User: The target is the DUF1064 domain-containing protein from Ligilactobacillus pobuzihii.

Target sequence: MLDGYRFDSQQEASFYRQFIRGKCQQVSVHRPIRIIEPYQLGGTDCKGHDYKPDFVVIDQSGRGHLIDVKNSFTGYGVKADARLRFALIQSTQNQPVEVVIPRKGWFWLKIMDTKKKFEPIKMTSLDYDIHDYIGQ

Starting minibinder: MTPSQQFAAKFARNLHEKEGFSRAEADAFVGRMEARAREAMAGENPRAPGYDPLLLKVMIQKIIEYIEDHEHHQ

Structure prediction before any mutation:
């Protein structure tokens, strides 16, 4: 319950407090993004599907970020299900997912589903252009 | 191309270029998801103007179902 938000972990609350609060134009916390609207199939009602990032942020320069907060990168990007999920998000949203691991005063950043060699980057703010890191 | 074809091509390309699938693996996976989607839509008229938008949704749904099934088994 920080600024009226409920966070699922200390890491989410830490990231919000250090890098989002008072430093971004907009934030949405746990706001679902509709990937598939509900539909009918043979008379049966089918739900659809939402993707729920930990944060959707518009930074001070007006750039959008889809942010998932994690404790570690262990197993990340190796399992087929994780690779399929990131490709699906990028293919439907035209925006890669940014995975962050907060620390005291800085965070690790990995921008998912990119051609560039994966290597976490140390960041002190969200005010960056992901295209500088993914080669466009 | 239709919207479902555009999505299928984009998704397969991302799997191959960005997630380490071979071209054959990416094409095979997407083909399987499309086949499952068309099977689920067997009662629909493939010539109707709403068929392709529905195919896109059902294909994405089959991909999501595959992902969720493999998350629970790992």
């Amino acid at each position: 319950m920080l600024d009226g938000y409920r966070f699922d972990s200390q890491q989410e609350a830490s990231f919000y407090r250090q890098f989002i609060r008072g430093k971004c134009q907009q934030v949405s916390v746990h706001r679902p993004i509709r990937i598939i609207e509900p539909y009918q199939l043979g008379g049966t009602d089918c739900k659809g599907h939402d993707y729920k990032p930990d944060f959707v942020v518009i930074d001070q320069s007006g750039r959008g970020h889809l942010i998932d907060v994690k404790n570690s990168f262990t197993g990340y990007g190796v399992k087929a299900d994780a690779r399929l999920r990131f490709a699906l998000i990028q293919s439907t949203q035209n925006q890669p997912v940014e995975v962050v691991i907060p620390r005291k005063g800085w965070f690790w950043l990995k921008i998912m589903d990119t051609k560039k060699k994966f290597e976490p980057i140390k960041m002190t703010s969200l005010d960056y252009d992901i295209h500088d890191y993914i080669g466009q | 191309m239709t919207p479902s074809q555009q999505f299928a091509a984009k998704f397969a390309r991302n799997l191959h270029e960005k997630e380490g699938f071979s071209r054959a693996e990416a094409d095979a996976f997407v083909g399987r998801m499309e086949a499952r989607a068309r099977e689920a839509m067997a009662g629909e008229n493939p010539r109707a103007p709403g068929y392709d938008p529905l195919l896109l949704k059902v294909m994405i749904q089959k991909i999501i179902e595959y992902i969720e099934d493999h998350e629970h088994h790992q």

Advisor: All structures and binding outcomes here are predictions from a modeled, scored interface, not measurements.

User: The first round is I64→T. In the binder's third helix, I64 rests against target H49 and L88. How does threonine fare?

Advisor: It is inferior by the score, so the starting design stays. T64 keeps target H49 but loses L88, as does binder I60. A smaller, polar side chain probably covers that leucine less well.

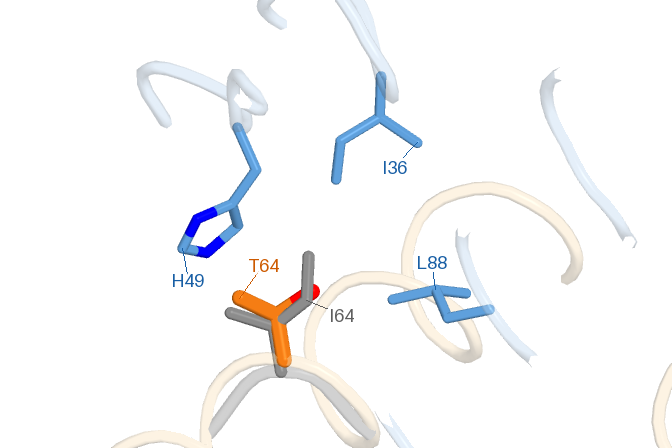
Binder I64→T beside target I36, H49 and L88, with the old side chain gray, the new one orange and target residues blue. Dashes in these pictures mark polar contacts in a single prediction; the text goes by what most predictions agree on, which may be fewer bonds.

User: What about I67→L, on the same helix, where isoleucine touches target L84 and R85?

Advisor: By the score this is inferior, and it is dropped. L67 still meets both target residues and also reaches D81. The contacts don't explain the decline, though the site may prefer isoleucine's branching.

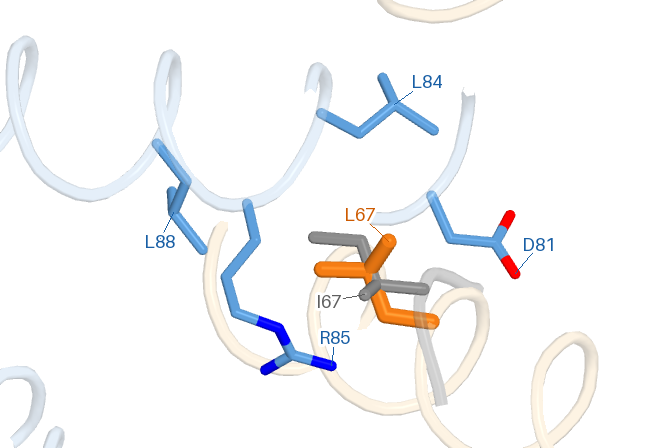
Binder I67→L with target D81, L84, R85 and L88.

User: Binder loop residue E19 lies against target R83, makes a backbone hydrogen bond to it, and sits near target D113. What does E19→Q do?

Advisor: The variant is superior by the score and becomes the best design so far. Q19 keeps the R83 contacts and adds a hydrogen bond to the backbone of target M112. Binder N14 switches its hydrogen bond from target S91 to D113. Removing a negative charge near that aspartate probably relieves repulsion.

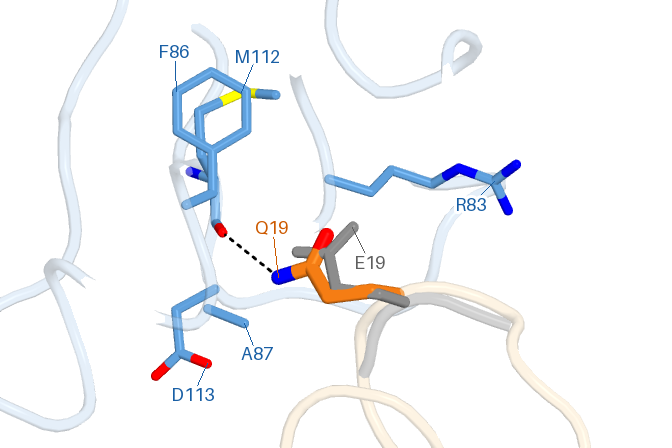
Binder E19→Q with target R83, F86, A87, M112 and D113.

User: Next come F7→Y and I64→V together. F7, in the first helix, touches target L88, S91 and T92, while I64 touches target H49 and L88.

Advisor: The pair is inferior by the score to the best design so far and is not kept. Y7 hydrogen-bonds to target S91, but binder positions 7, 60 and 64 all lose target L88. Poorer burial of that leucine is a plausible cause, though neither mutation is tested alone.

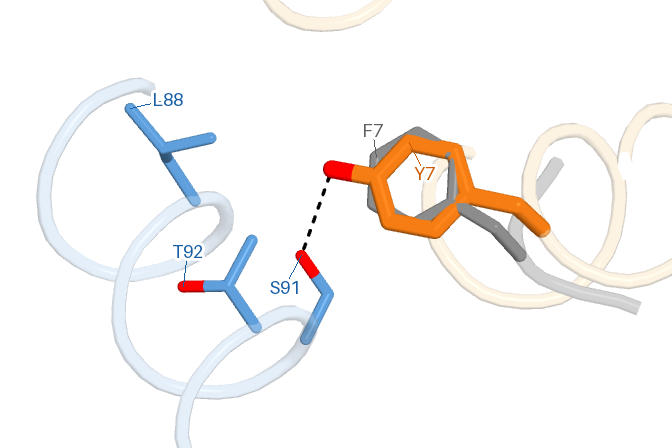
Binder F7→Y with target L88, S91 and T92.

User: How about L15→I with K57→E? L15, in the first helix, sits against target L84 and A87, and K57, in the third, lies along target I36 and Y39.

Advisor: This round is far inferior by the score, and both mutations are discarded. No reliable binding arrangement is predicted, so there are no new contacts to read. Altered branching at 15 or reversed charge at 57 could be responsible.

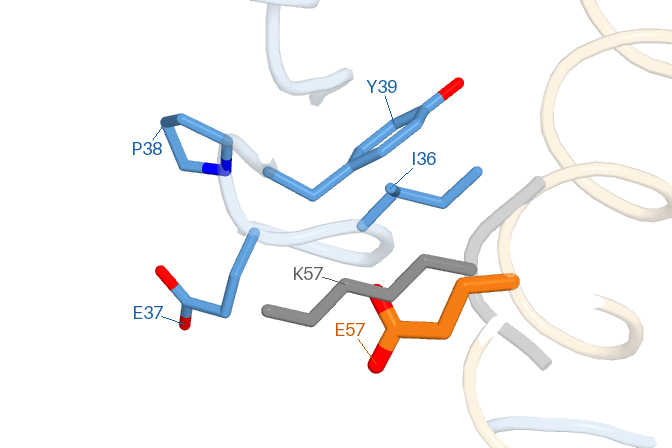
Binder K57→E with target I36, E37, P38 and Y39.

User: Binder loop residue F21 leans on target R83 and L84. What happens with F21→N?

Advisor: By the score it is far inferior, so F21 stays. The binder can no longer be placed on the target with confidence. Small, polar asparagine probably cannot replace the ring's broad cover of the leucine and the arginine's hydrocarbon stem.

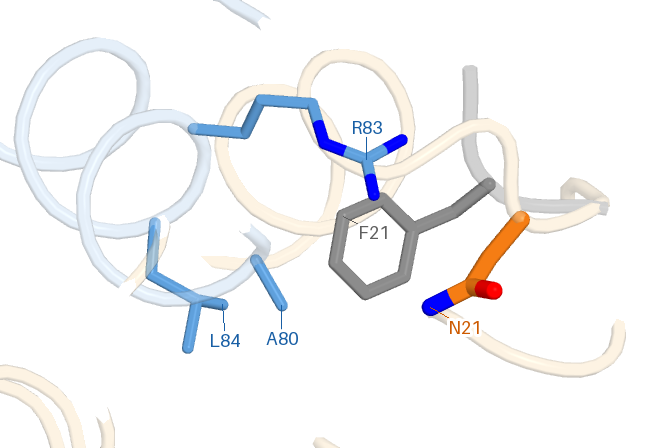
Binder F21→N, laid onto the earlier design's pose, with target A80, R83 and L84.

User: And K10→L plus F29→Y? K10, in the first helix, touches target S91 and hydrogen-bonds to N94. F29, in the second, touches target L84.

Advisor: The score is about level, and neither is carried forward. L10 keeps target S91 but gives up the N94 bond, while Y29 still meets target L84. That bond may be dispensable and the added hydroxyl tolerated, although opposing effects could cancel.

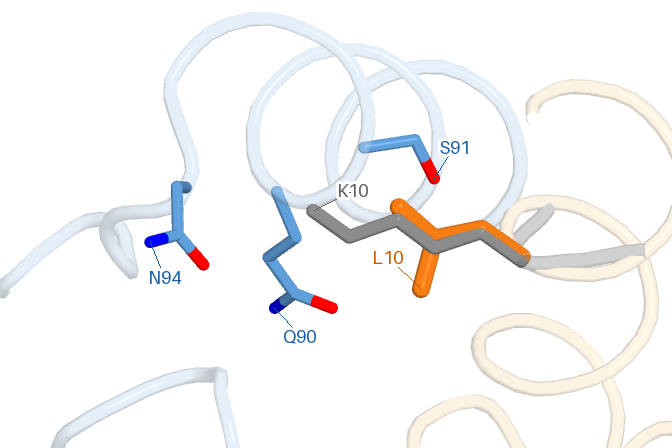
Binder K10→L with target Q90, S91 and N94.

User: Now L15→H comes with E44→R. L15 contacts target L84 and A87, while loop residue E44 touches target L41 and hydrogen-bonds to the backbone of G42.

Advisor: Together they are far inferior by the score and are set aside. The prediction yields no trustworthy complex. Polar histidine may suit the nonpolar patch poorly, but its effect can't be separated from the charge reversal at 44.

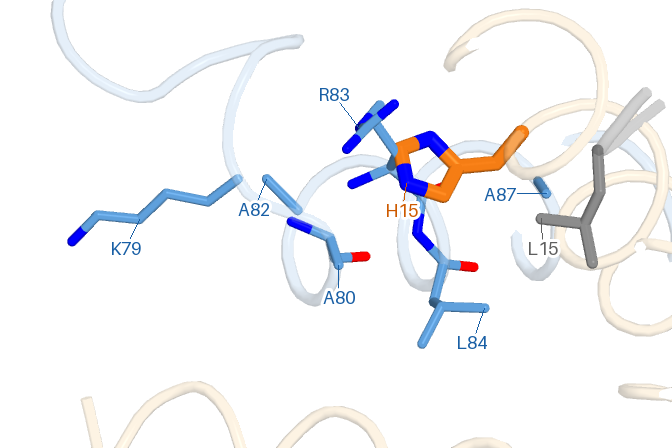
Binder L15→H, superimposed on the earlier design's pose, with target K79, A80, A82, R83, L84 and A87.

User: R32, in the binder's second helix, has no consistent contact with the target. What does R32→E change?

Advisor: The score is essentially unchanged, so R32 remains. E32 makes no lasting contact either, although binder Q61 now meets target I36 and binder I63 meets target L88. The position is probably too remote for its charge to matter much.

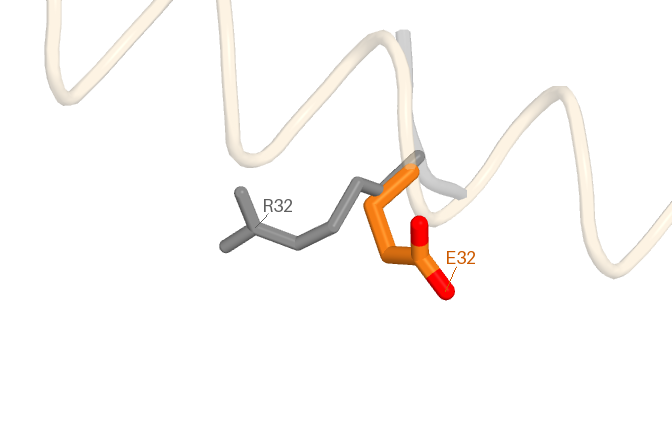
Binder R32→E, with no target residue near enough to draw.

User: What of Q19→S with K57→R? Q19 engages target R83 and the M112 backbone, and K57 rests on target I36 and Y39.

Advisor: The result is far inferior by the score, and the best design so far stands. S19 adds a hydrogen bond to the backbone of target R83 but loses M112, while R57 keeps the lysine's partners. Binder N14 trades target A87 and D113 for S91. Serine may be too short here, though the bulkier arginine could also contribute.

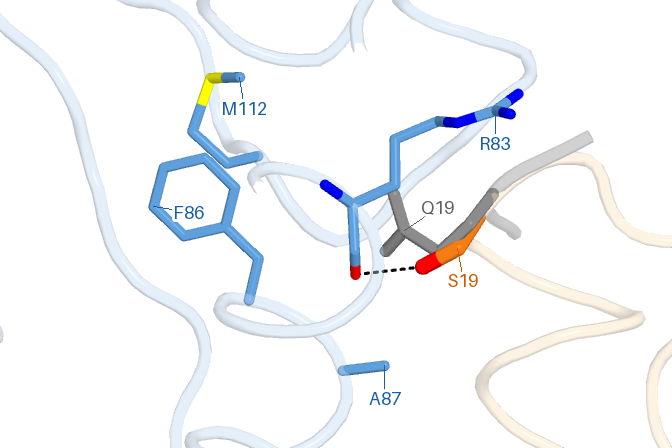
Binder Q19→S with target R83, F86, A87 and M112.

User: Suppose L15→F is made alone, where leucine meets target L84 and A87?

Advisor: That is far inferior by the score, so leucine stays. F15 touches the same target residues, but binder F21 shifts off target L84 and onto A80. The larger ring seems to crowd its neighbor out of a useful contact.

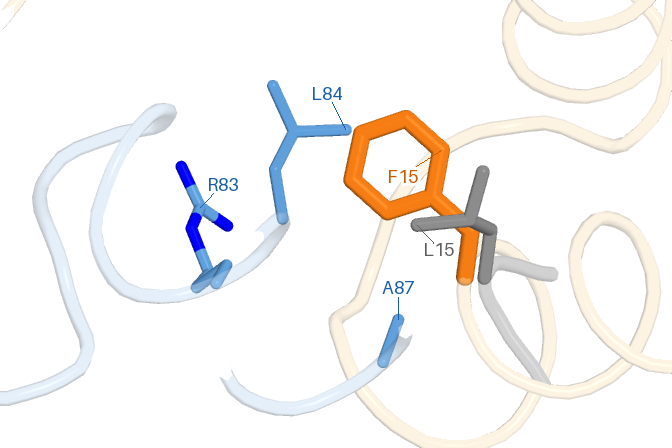
Binder L15→F with target R83, L84 and A87.

User: E68, in the binder's third helix, only grazes target H49. How does E68→L do?

Advisor: It proves far inferior by the score and is dropped. L68 has no stable target contact. Elsewhere, binder F7, N14 and E71 lose contacts with target T92, D113 and D81, respectively. These scattered changes don't readily explain so large a decline.

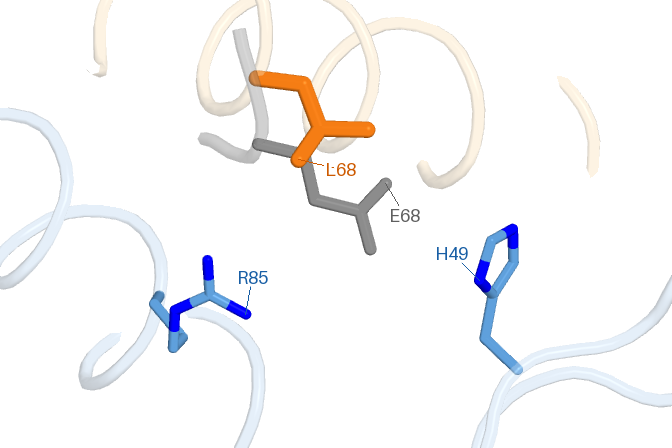
Binder E68→L with target H49 and R85.

User: Consider K10→R with Q61→H. K10 contacts target S91 and N94, while Q61, in the third helix, just brushes target I36, Y39, G48 and H49.

Advisor: By the score it is roughly a tie, and neither is adopted. R10 hydrogen-bonds to the backbone of target S91 instead of to N94. H61 settles against target I36 and hydrogen-bonds to Y39. The new bonds may only repay the cost of taking polar groups out of water.

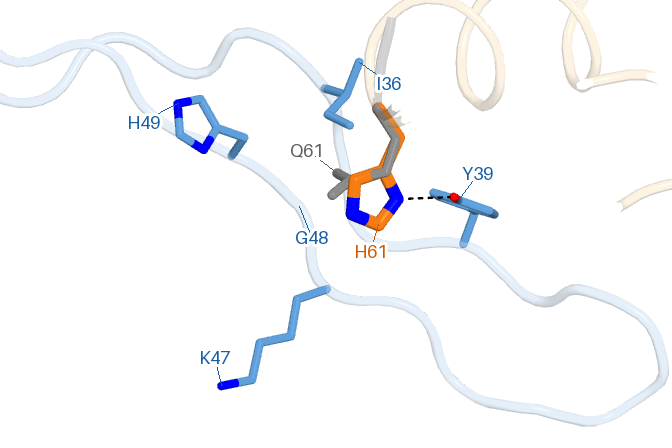
Binder Q61→H with target I36, Y39, K47, G48 and H49.

User: What about K18→R with Q19→E? K18, at the end of the first helix, forms a salt bridge with target D113, and Q19 contacts target R83 and the M112 backbone.

Advisor: This pair is superior by the score, and both mutations enter the best design so far. R18 leaves target D113 to hydrogen-bond with Q90 and lie against I134. E19 keeps target R83, adds packing with F86 and A87, hydrogen-bonds to Q90 and forms a salt bridge with target K110. Glutamine scores above glutamate when position 18 is lysine, so arginine probably lets the glutamate settle where its charge has a partner.

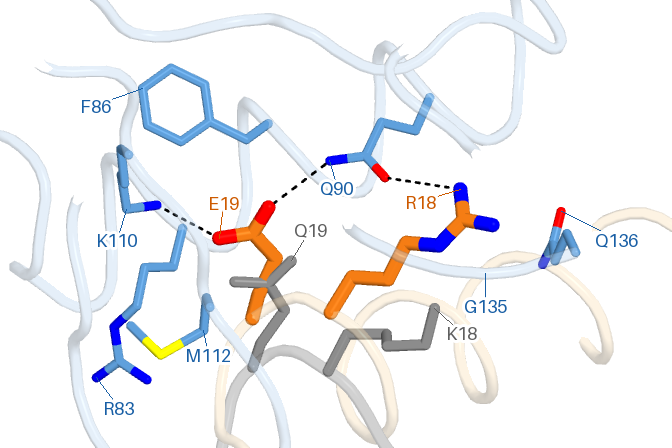
Binder K18→R and Q19→E with target R83, F86, Q90, K110, M112, G135 and Q136.

User: In the binder's third helix, I60 touches target I36 and L88. What follows from I60→V?

Advisor: The score holds about steady, and I60 is retained. V60 reaches both target residues, which suggests that a slightly smaller branched, nonpolar side chain suffices here.

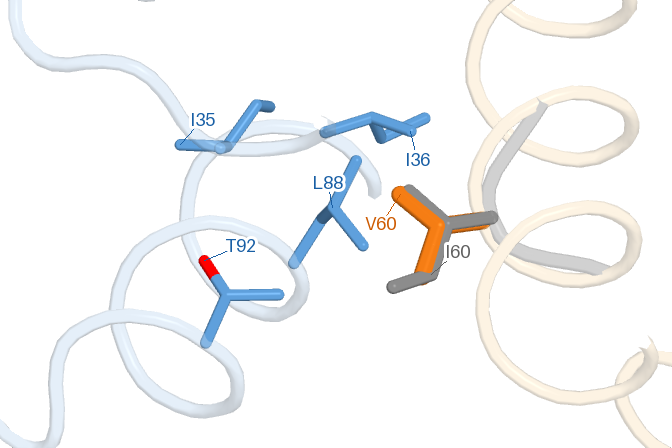
Binder I60→V with target I35, I36, L88 and T92.

User: And E44→D, in the loop where glutamate touches target L41 and bonds to the G42 backbone?

Advisor: It is comparable by the score, so E44 stays. The shorter D44 loses the hydrogen bond and hardly reaches target L41, implying that these contacts add little to predicted binding.

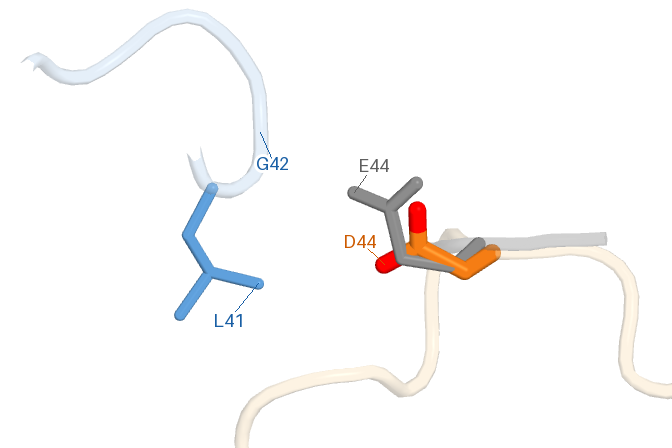
Binder E44→D with target L41 and G42.

User: How does I67→E fare, given that binder I67 sits against target L84 and R85?

Advisor: It is far inferior by the score and is rejected. No dependable bound structure emerges. Although target R85 offers an opposite charge, glutamate probably sacrifices nonpolar packing and is costly to bury beside L84.

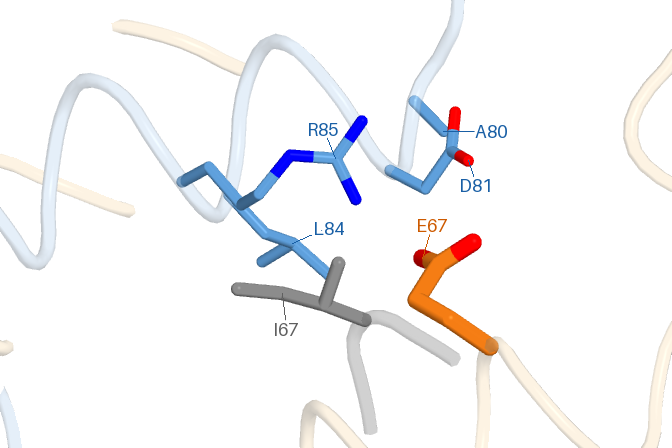
Binder I67→E with target A80, D81, L84 and R85.

User: Which design comes out best overall?

Advisor: The one from the K18→R and Q19→E round: MTPSQQFAAKFARNLHEREGFSRAEADAFVGRMEARAREAMAGENPRAPGYDPLLLKVMIQKIIEYIEDHEHHQ

It is far superior to the start by the score, and its interface is predicted with confidence. Because position 19 returns to glutamate, K18→R is the only net mutation and accounts for the gain over the start. R18 is never tested beside Q19.

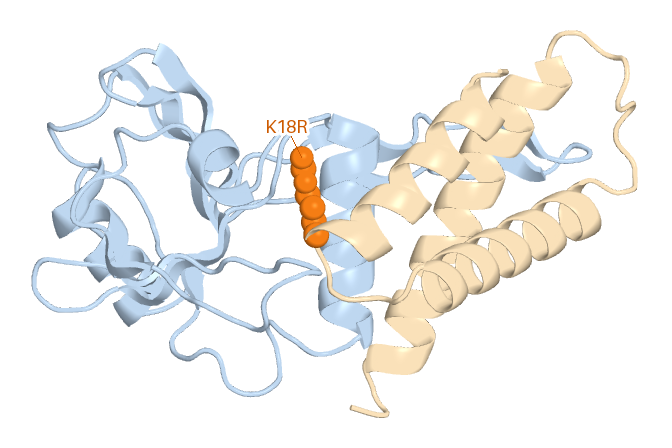
The whole final complex, with the target pale blue, the binder pale orange and the side chain changed by K18→R as orange spheres.

User: What does this target want from a binder?

Advisor: The predictions favor closely fitted nonpolar side chains around the target helix bearing L84, A87 and L88. On the binder, that means aromatic rings at 7, 11 and 21, leucine at 15, and isoleucine at 64 and 67, although the case for F11 rests on contacts alone. Beside that core, they favor arginine at 18 with glutamate at 19, which between them reach target Q90, K110 and I134.

Binder positions 10, 29, 32 and 61 appear more forgiving, and valine at 60 or aspartate at 44 leaves predicted binding about the same. The predictions argue against polar replacements at 21, 64 and 67, extra bulk at 15, altered branching at 67, and leucine in place of E68. They also favor keeping target L84 and L88 covered, since an added hydrogen bond does not appear to make up for lost packing there.